# Substitutions in a minibinder against a Rickettsiales DUF1016 protein

The target is a DUF1016 domain-containing protein from Rickettsiales.

Target sequence: MTHFFEHSPLSVQFNSTLVLLNWEIGSRIDQDILKHKRADYGKQIISQLAKELQIKYGRGFDRASLFRMVQFSKFFPDQEIVATLSQQLSWSHFVEIIAISDELKRNYYIEMCRIERWSVRALRSKIDTMLYSANKKT

Starting binder: MKKKMTLEEILKLLFEPMSGDEEDDDDDDDDLENPDDREKADALLKEIEYLIEKNARQAYFNFNR

Predicted starting complex, target first:
């Protein structure tokens, strides 16, 4: 999967489609969670959706993936910005970036991926080094 | 030479799992036994299924044009 999206114009098109789909799914789930305003509902609805979607579409819709889609839509609420970024970043790039809680750090890694054309593997390595250094200082 | 893909091949590419080793947690199923919550979950599920199939169809046309 990761290598399919790095070098081909077709992989850019599929990547943009996948990223925007995941954004829309996350946004719809998040809207539903906000309406219910119960602490446990978000986990419940994500777990239920994962069970049913995995049967029909496969393991790409497990709970972890749906949770990431929700977090993605929350961190990137502007669909036009997502559409632009998805031309340069794959879903796997965003998965690594949304694990970072600090918005300024997320924006830094997005810009570096764009400018330096980092692979997902390179991005993951840079983030791991940053997290490792932060933990050791504390 | 251009290679055409079937709709099924497009679906497999779009939804190929990134990890297949994660366990299911079946013990949480009882948390959605409220009929009102089930009805809303079913409606949301149908919306998500529509989004998935719409985007797969768009990818199919874009790849095979």
């Amino acid at each position: 999967m990761t290598h399919f999206f790095e070098h081909s114009p077709l992989s850019v098109q599929f990547n943009s489609t996948l990223v925007l789909l995941n954004w829309e799914i996350g946004s719809r789930i998040d809207q539903d969670i906000l309406k219910h305003k119960r602490a446990d509902y978000g986990k419940q609805i994500i777990s239920q959706l994962a069970k049913e979607l995995q049967i029909k579409y496969g393991r790409g819709f497990d709970r972890a993936s749906l949770f990431r889609m929700v977090q993605f839509s929350k961190f990137f609420p502007d669909q036009e910005i997502v559409a632009t970024l998805s031309q340069q970043l794959s879903w796997s790039h965003f998965v690594e970036i949304i694990a970072i809680s600090d918005e300024l750090k997320r924006n830094y890694y997005i810009e570096m991926c764009r400018i330096e054309r980092w692979s997902v593997r390179a991005l993951r390595s840079k983030i791991d080094t940053m997290l490792y250094s932060a933990n050791k200082k504390t | 030479m251009k290679k055409k893909m079937t709709l099924e091949e497009i679906l497999k590419l779009l939804f190929e799992p990134m990890s297949g080793d994660e366990e299911d947690d079946d013990d949480d199923d009882d948390d959605l036994e409220n009929p009102d919550d089930r009805e809303k979950a079913d409606a949301l599920l149908k919306e998500i299924e529509y989004l998935i199939e719409k985007n797969a169809r768009q990818a199919y046309f874009n790849f095979n044009r």

All structures and binding effects described here are computed predictions, not experimental measurements.

## Trial 1: Asp30Ser

Problem: How does the Asp30Ser binder stack up against the parent sequence, meaning the best design so far?

Solution: Predicted binding is roughly level, so the starting design remains the parent. Asp30, in the binder's acidic loop, has no stable partner, and serine only grazes target Gln44. Neighboring binder Asp31 gains a salt bridge to target Lys51, without evident benefit.

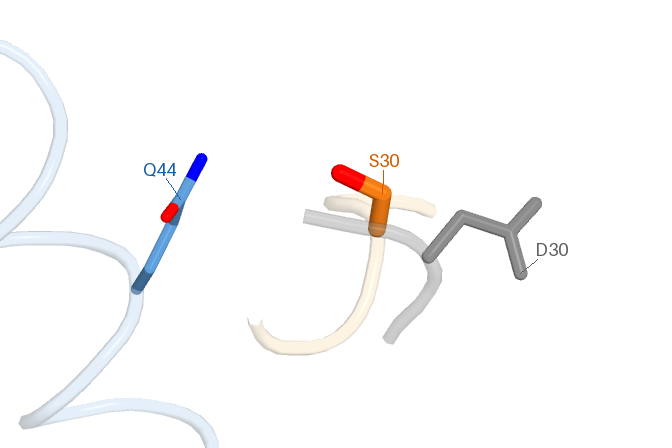
Asp30Ser beside target Gln44, with the old side chain in gray, the new one in orange and the target in blue. Only one of the repeated predictions is pictured each time, with dashes for its possible hydrogen bonds; the text follows the consensus of the predictions, so the two can differ.

## Trial 2: Asp24Ala

Problem: Could Asp24Ala cost the binder some of its grip on the target?

Solution: No, the modelled grip stays as before, and the parent stands. Binder Asp24 makes no lasting contact from the loop, and alanine merely brushes target Asp62. Removing a carboxylate that has no partner probably costs little.

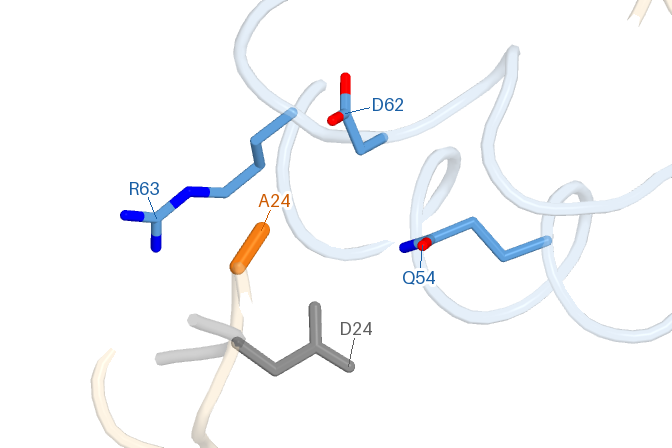
Asp24Ala with target Gln54, Asp62 and Arg63.

## Trial 3: Glu23Gln

Problem: Is Glu23Gln worth making?

Solution: Not for binding, where no change is expected, so it is set aside. Binder Glu23 is another loop acid without a firm partner. Glutamine keeps its shape, removes its charge and only just reaches target Arg59.

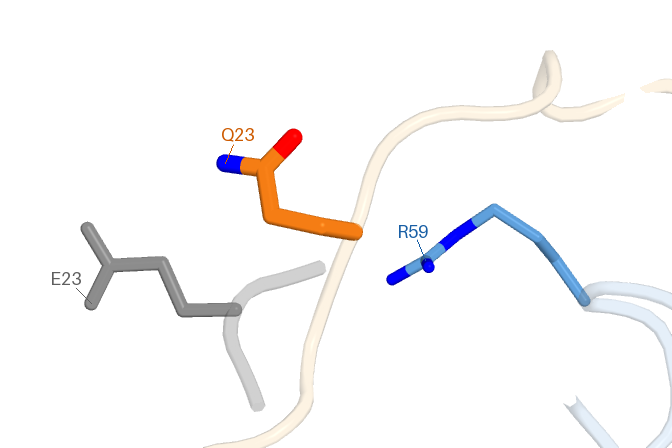
Glu23Gln near target Arg59, with the old binder overlaid on the new pose.

## Trial 4: Ala59Leu

Problem: Determine whether Ala59Leu retains, exceeds or falls short of the binding of the parent sequence.

Solution: It exceeds it in the prediction and becomes the parent. On binder helix 2, Ala59 rests against target Phe14, whereas leucine reaches both Phe14 and Thr17. The larger nonpolar side chain plausibly covers more of the aromatic ring and the threonine methyl group. In helix 1, binder Leu11 also gains contact with target Tyr57 and binder Leu14 with target Leu18, while elsewhere binder Lys40 leaves target His36.

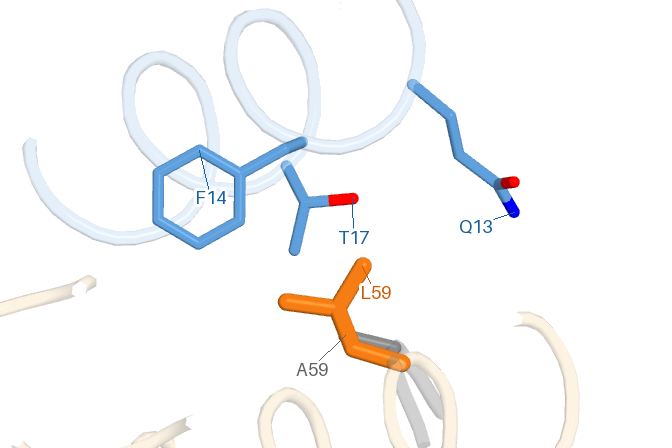
Ala59Leu with target Gln13, Phe14 and Thr17.

## Trial 5: Leu45Phe

Problem: How does Leu45Phe compare with the parent sequence on binding?

Solution: It is predicted to be about level, so leucine stays. From binder helix 2, either side chain lies against target Leu49, Glu52 and Leu53, so the ring finds no additional partner. Binder Asn62 gains a hydrogen bond to target Gln13, but binder Asp42 approaches the like-charged target Glu52, and these effects may offset each other.

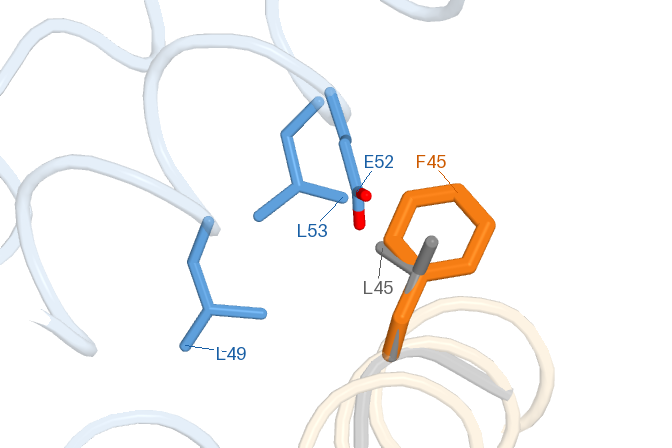
Leu45Phe with target Leu49, Glu52 and Leu53.

## Trial 6: Asp30His

Problem: Could Asp30His loosen the binder's hold?

Solution: No, the computed hold is much the same, and the parent is kept. Binder Asp30 now skims target Gln44, and histidine skims target Lys43 and Gln44. Such glancing contact probably buries little of the ring.

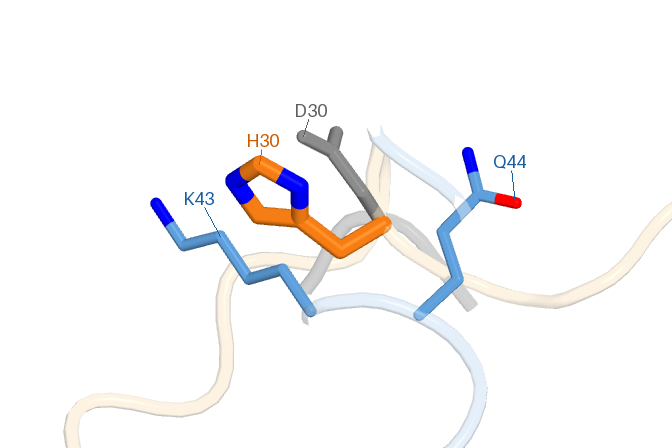
Asp30His beside target Lys43 and Gln44.

## Trial 7: Asp29Leu

Problem: Would Asp29Leu be worthwhile?

Solution: Not for binding, which is expected to stay the same, so aspartate remains. In the parent, binder Asp29 forms a salt bridge from the loop to target Arg63, while leucine finds no stable contact. The bridge appears dispensable, as charge pairs on flexible, water-exposed loops often are.

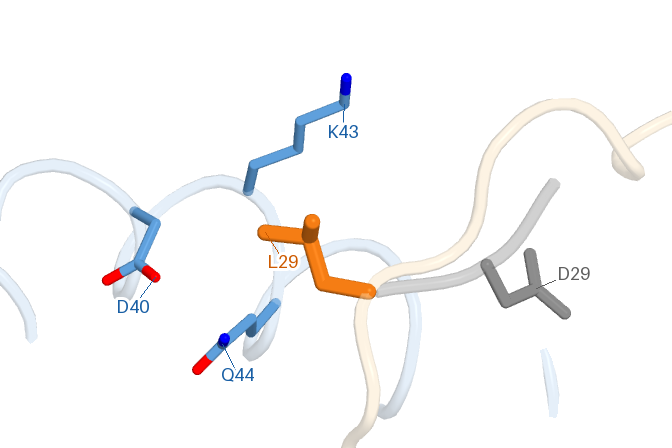
Asp29Leu with target Asp40, Lys43 and Gln44, the old binder overlaid on the new pose.

## Trial 8: Asp30Phe

Problem: Determine whether Asp30Phe matches, surpasses or trails the parent sequence in binding.

Solution: It matches it in the model and is not carried forward. Phenylalanine leans on target Lys43, whose long carbon chain can accommodate a ring, where aspartate only grazes target Gln44. Binder Met18 gains contact with target Ser92, and binder Leu13 loses target Phe4. The fuller loop contact brings no apparent net advantage.

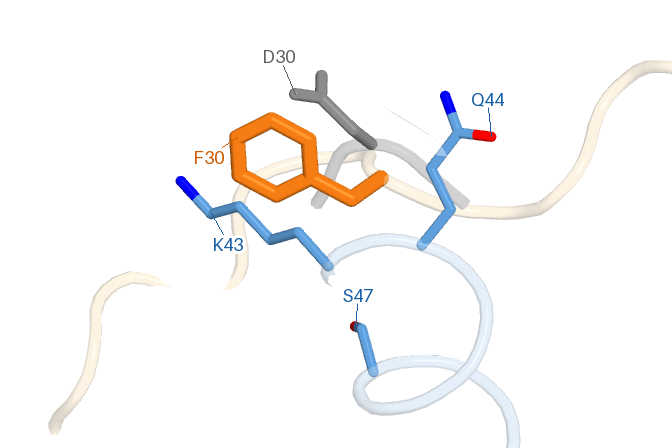
Asp30Phe with target Lys43, Gln44 and Ser47.

## Trial 9: Asp24Pro

Problem: How does Asp24Pro measure up to the parent sequence?

Solution: Predicted binding is roughly even, and the parent stands. Binder Asp24 makes faint contact with target Arg63, and proline makes none that lasts. Since both alanine and the backbone-restricting proline are tolerated, this loop position seems to demand little.

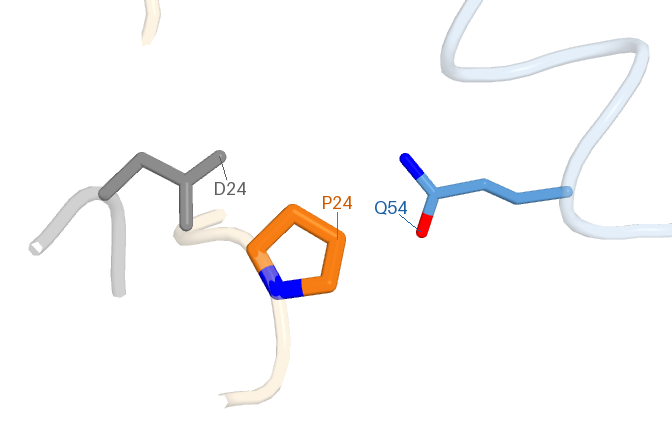
Asp24Pro with target Gln54, the old binder overlaid on the new pose.

## Trial 10: Asp29Ser

Problem: Might Asp29Ser weaken the binder's grip?

Solution: No, the predicted grip is unchanged, as is the parent. Serine gives up the salt bridge to target Arg63 and finds no steady replacement. A small polar residue thus fares like the nonpolar leucine, reinforcing the inference that this bridge contributes little.

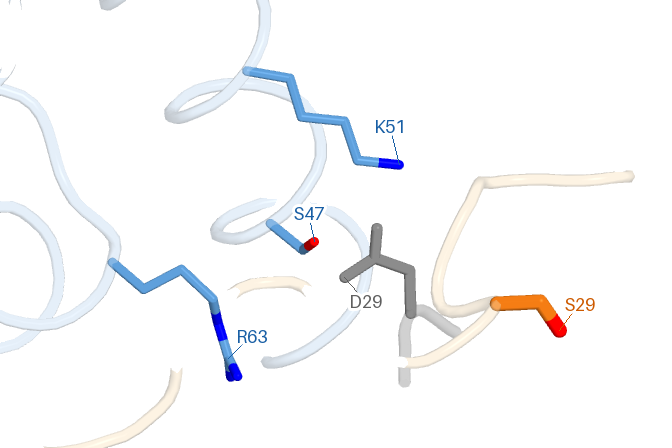
Asp29Ser with target Ser47, Lys51 and Arg63.

## Trial 11: Leu14Met

Problem: Is Leu14Met worth adopting?

Solution: Probably, yes. A gain in binding is predicted, and it joins Ala59Leu in the parent. On binder helix 1, Leu14 touches target Phe14 and Leu18, while methionine keeps only Phe14. Its flexible, sulfur-containing chain may fit the aromatic ring more comfortably, but the contacts alone do not explain the gain.

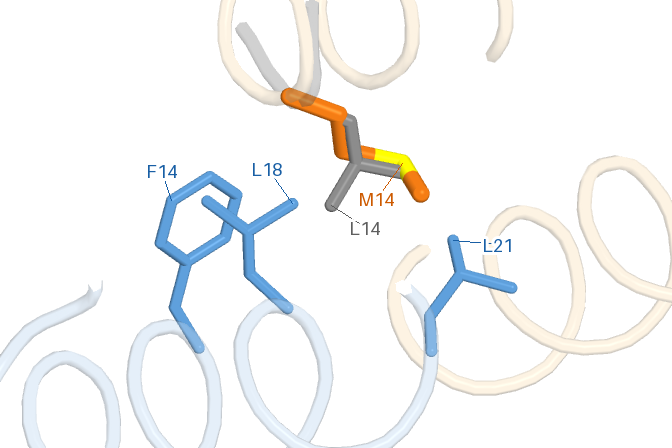
Leu14Met with target Phe14, Leu18 and Leu21.

## Trial 12: Asn55Arg

Problem: Determine whether Asn55Arg retains, exceeds or falls short of the parent's binding.

Solution: It is predicted to retain it, so asparagine stays. From binder helix 2, both residues lie against target Thr17 and Leu21, and arginine adds a salt bridge to target Glu24. The cost of immobilizing a long side chain and stripping water from the charges may cancel that attraction.

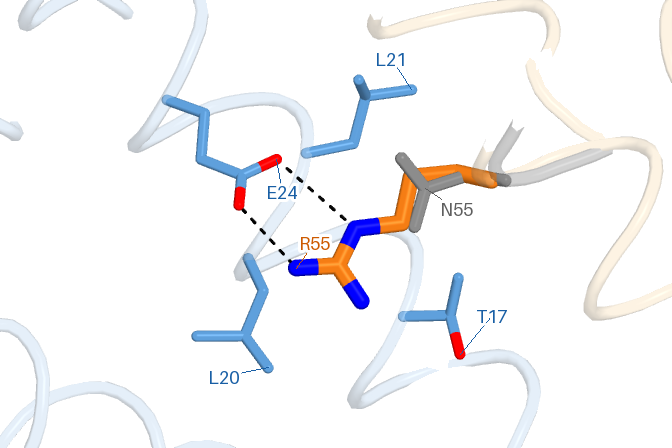
Asn55Arg with target Thr17, Leu20, Leu21 and Glu24.

## Trial 13: Leu45Phe

Problem: How does Leu45Phe stack up now that the parent sequence carries Met14?

Solution: Computed binding is again about level, and the substitution is left out. Both side chains meet target Leu49, Glu52 and Leu53, and binder Glu49 gains packing against target Lys56. Leucine apparently supplies enough nonpolar surface here already.

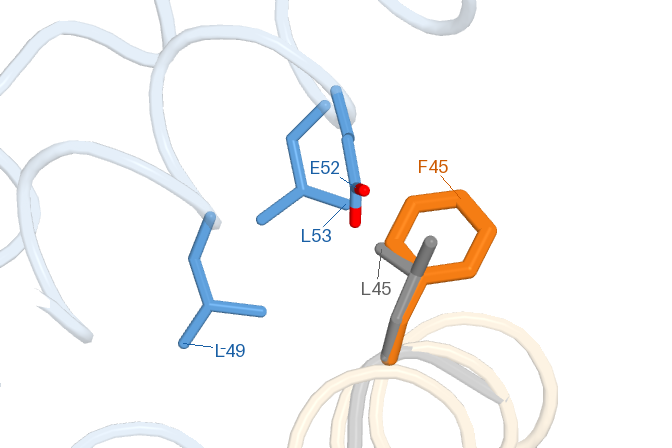
Leu45Phe beside target Leu49, Glu52 and Leu53.

## Trial 14: Phe15Met + Asp30Ser + Leu45Phe

Problem: Could Phe15Met + Asp30Ser + Leu45Phe cost the binder some grip?

Solution: No, the modelled grip stays as before, and the parent is retained. On binder helix 1, Phe15 contacts target Leu21 and Phe61, whereas methionine contacts target Tyr57 and Phe61. Binder Ser30 has no lasting partner, and binder Phe45 keeps target Glu52 and Leu53 but loses Leu49. Those two substitutions are neutral alone in earlier trials, suggesting that methionine is tolerated too, although effects could be cancelling.

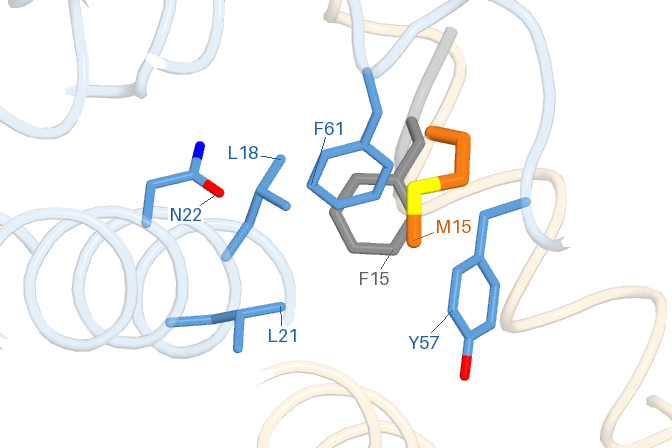
Phe15Met with target Leu18, Leu21, Asn22, Tyr57 and Phe61.

## Trial 15: Asp30Ser

Problem: Is Asp30Ser alone worth adding to the current parent?

Solution: Not for binding, since no change is expected, and it is not kept. The loop trades light contact with target Gln44 and Ser47 for equally light contact with Gln44 and Lys51. A new backbone hydrogen bond between binder Asp24 and target Arg63 makes no evident difference.

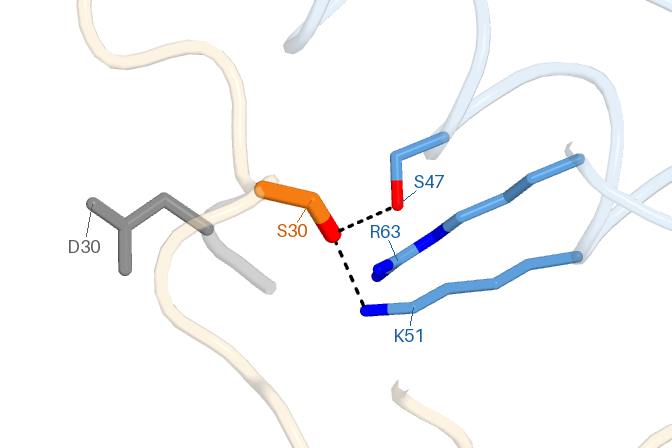
Asp30Ser with target Ser47, Lys51 and Arg63.

## Trial 16: Phe15Leu + Glu47Leu + Glu49Asn

Problem: Determine whether Phe15Leu + Glu47Leu + Glu49Asn matches, exceeds or falls below the parent's binding.

Solution: It is predicted to exceed it, and all three substitutions enter the parent. Binder Leu15 keeps target Phe61 and exchanges target Leu21 for Tyr57. On helix 2, binder Leu47 lies along target Arg28 in place of a salt bridge. Binder Asn49 gives up the bridge to target Lys56 and hydrogen-bonds to target Tyr57.

The pose also shifts, bringing binder Ile10 onto target Phe14, and binder Pro17 and Met18 onto target Leu18, while some loop contacts disappear. Nonpolar burial and the hydrogen bond may outweigh the lost charge pairs, but no single substitution can be credited.

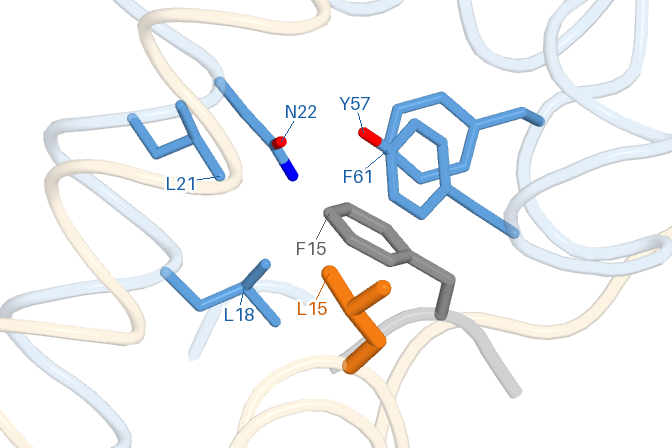
Phe15Leu with target Leu18, Leu21, Asn22, Tyr57 and Phe61.

## Trial 17: Met18Leu + Asp30Ser + Lys40Leu

Problem: How does Met18Leu + Asp30Ser + Lys40Leu stack up against the parent sequence?

Solution: It falls behind in predicted binding and is discarded. In the binder's loop, Met18 nestles among target Leu18, Gly60, Phe61 and Met69, whereas leucine sits against target Arg68 and Val95. On helix 2, binder Lys40 hydrogen-bonds to target Tyr41 and touches Ile45, despite the nearby positive charge of target Lys37. Its replacement touches target His36 instead. Binder Ser30 remains peripheral.

Binder Ile10, Leu11 and Pro17 also lose their respective contacts with target Phe14, Tyr57 and Leu18. Because Asp30Ser is neutral on earlier parents, the other two substitutions are likelier causes, though neither is isolated.

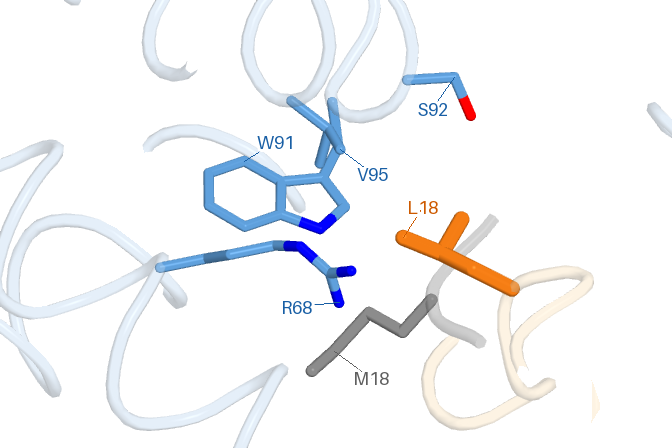
Met18Leu with target Arg68, Trp91, Ser92 and Val95, the old binder overlaid on the new pose.

## What this target wants from a binder

The best design comes from trial 16 and carries Leu14Met + Phe15Leu + Glu47Leu + Glu49Asn + Ala59Leu. It is predicted to bind far better than the starting design, and its interface is modelled with confidence.

Final binder: MKKKMTLEEILKLMLEPMSGDEEDDDDDDDDLENPDDREKADALLKLINYLIEKNARQLYFNFNR

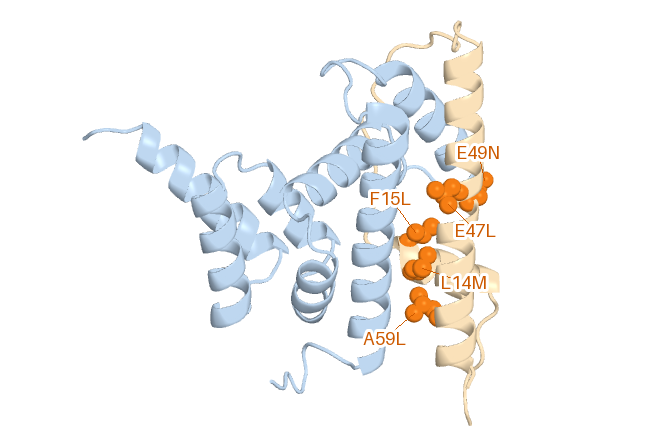
The final complex, with the target in pale blue, the binder in pale orange and the substituted side chains as orange spheres.

The predictions favor nonpolar coverage of the target's helices. Target Phe14 is surrounded by binder Ile10, Leu13, Met14 and Leu59. Leucine at binder position 59 and methionine at 14 are the only substitutions predicted to help on their own. Target Tyr57 and Phe61 take aliphatic partners in binder Leu15 and Ile52, with flexible Met18 alongside. Binder Leu44, Leu45 and Ile48 cover the patch formed by target Ile25, Ile29, Leu49 and Leu53.

Polar side chains fit where they can hydrogen-bond to the target's tyrosines: binder Asn49 and Glu53 with target Tyr57, and binder Asp37 and Lys40 with target Tyr41. Binder Leu15, Leu47 and Asn49 are supported only as a set.

The predictions offer no reward for a larger ring at binder position 45, a salt bridge from 55, or the substitutions tried at loop positions 23, 24, 29 and 30. They favor keeping binder Met18 and Lys40, and avoiding the combination that replaces both with leucine.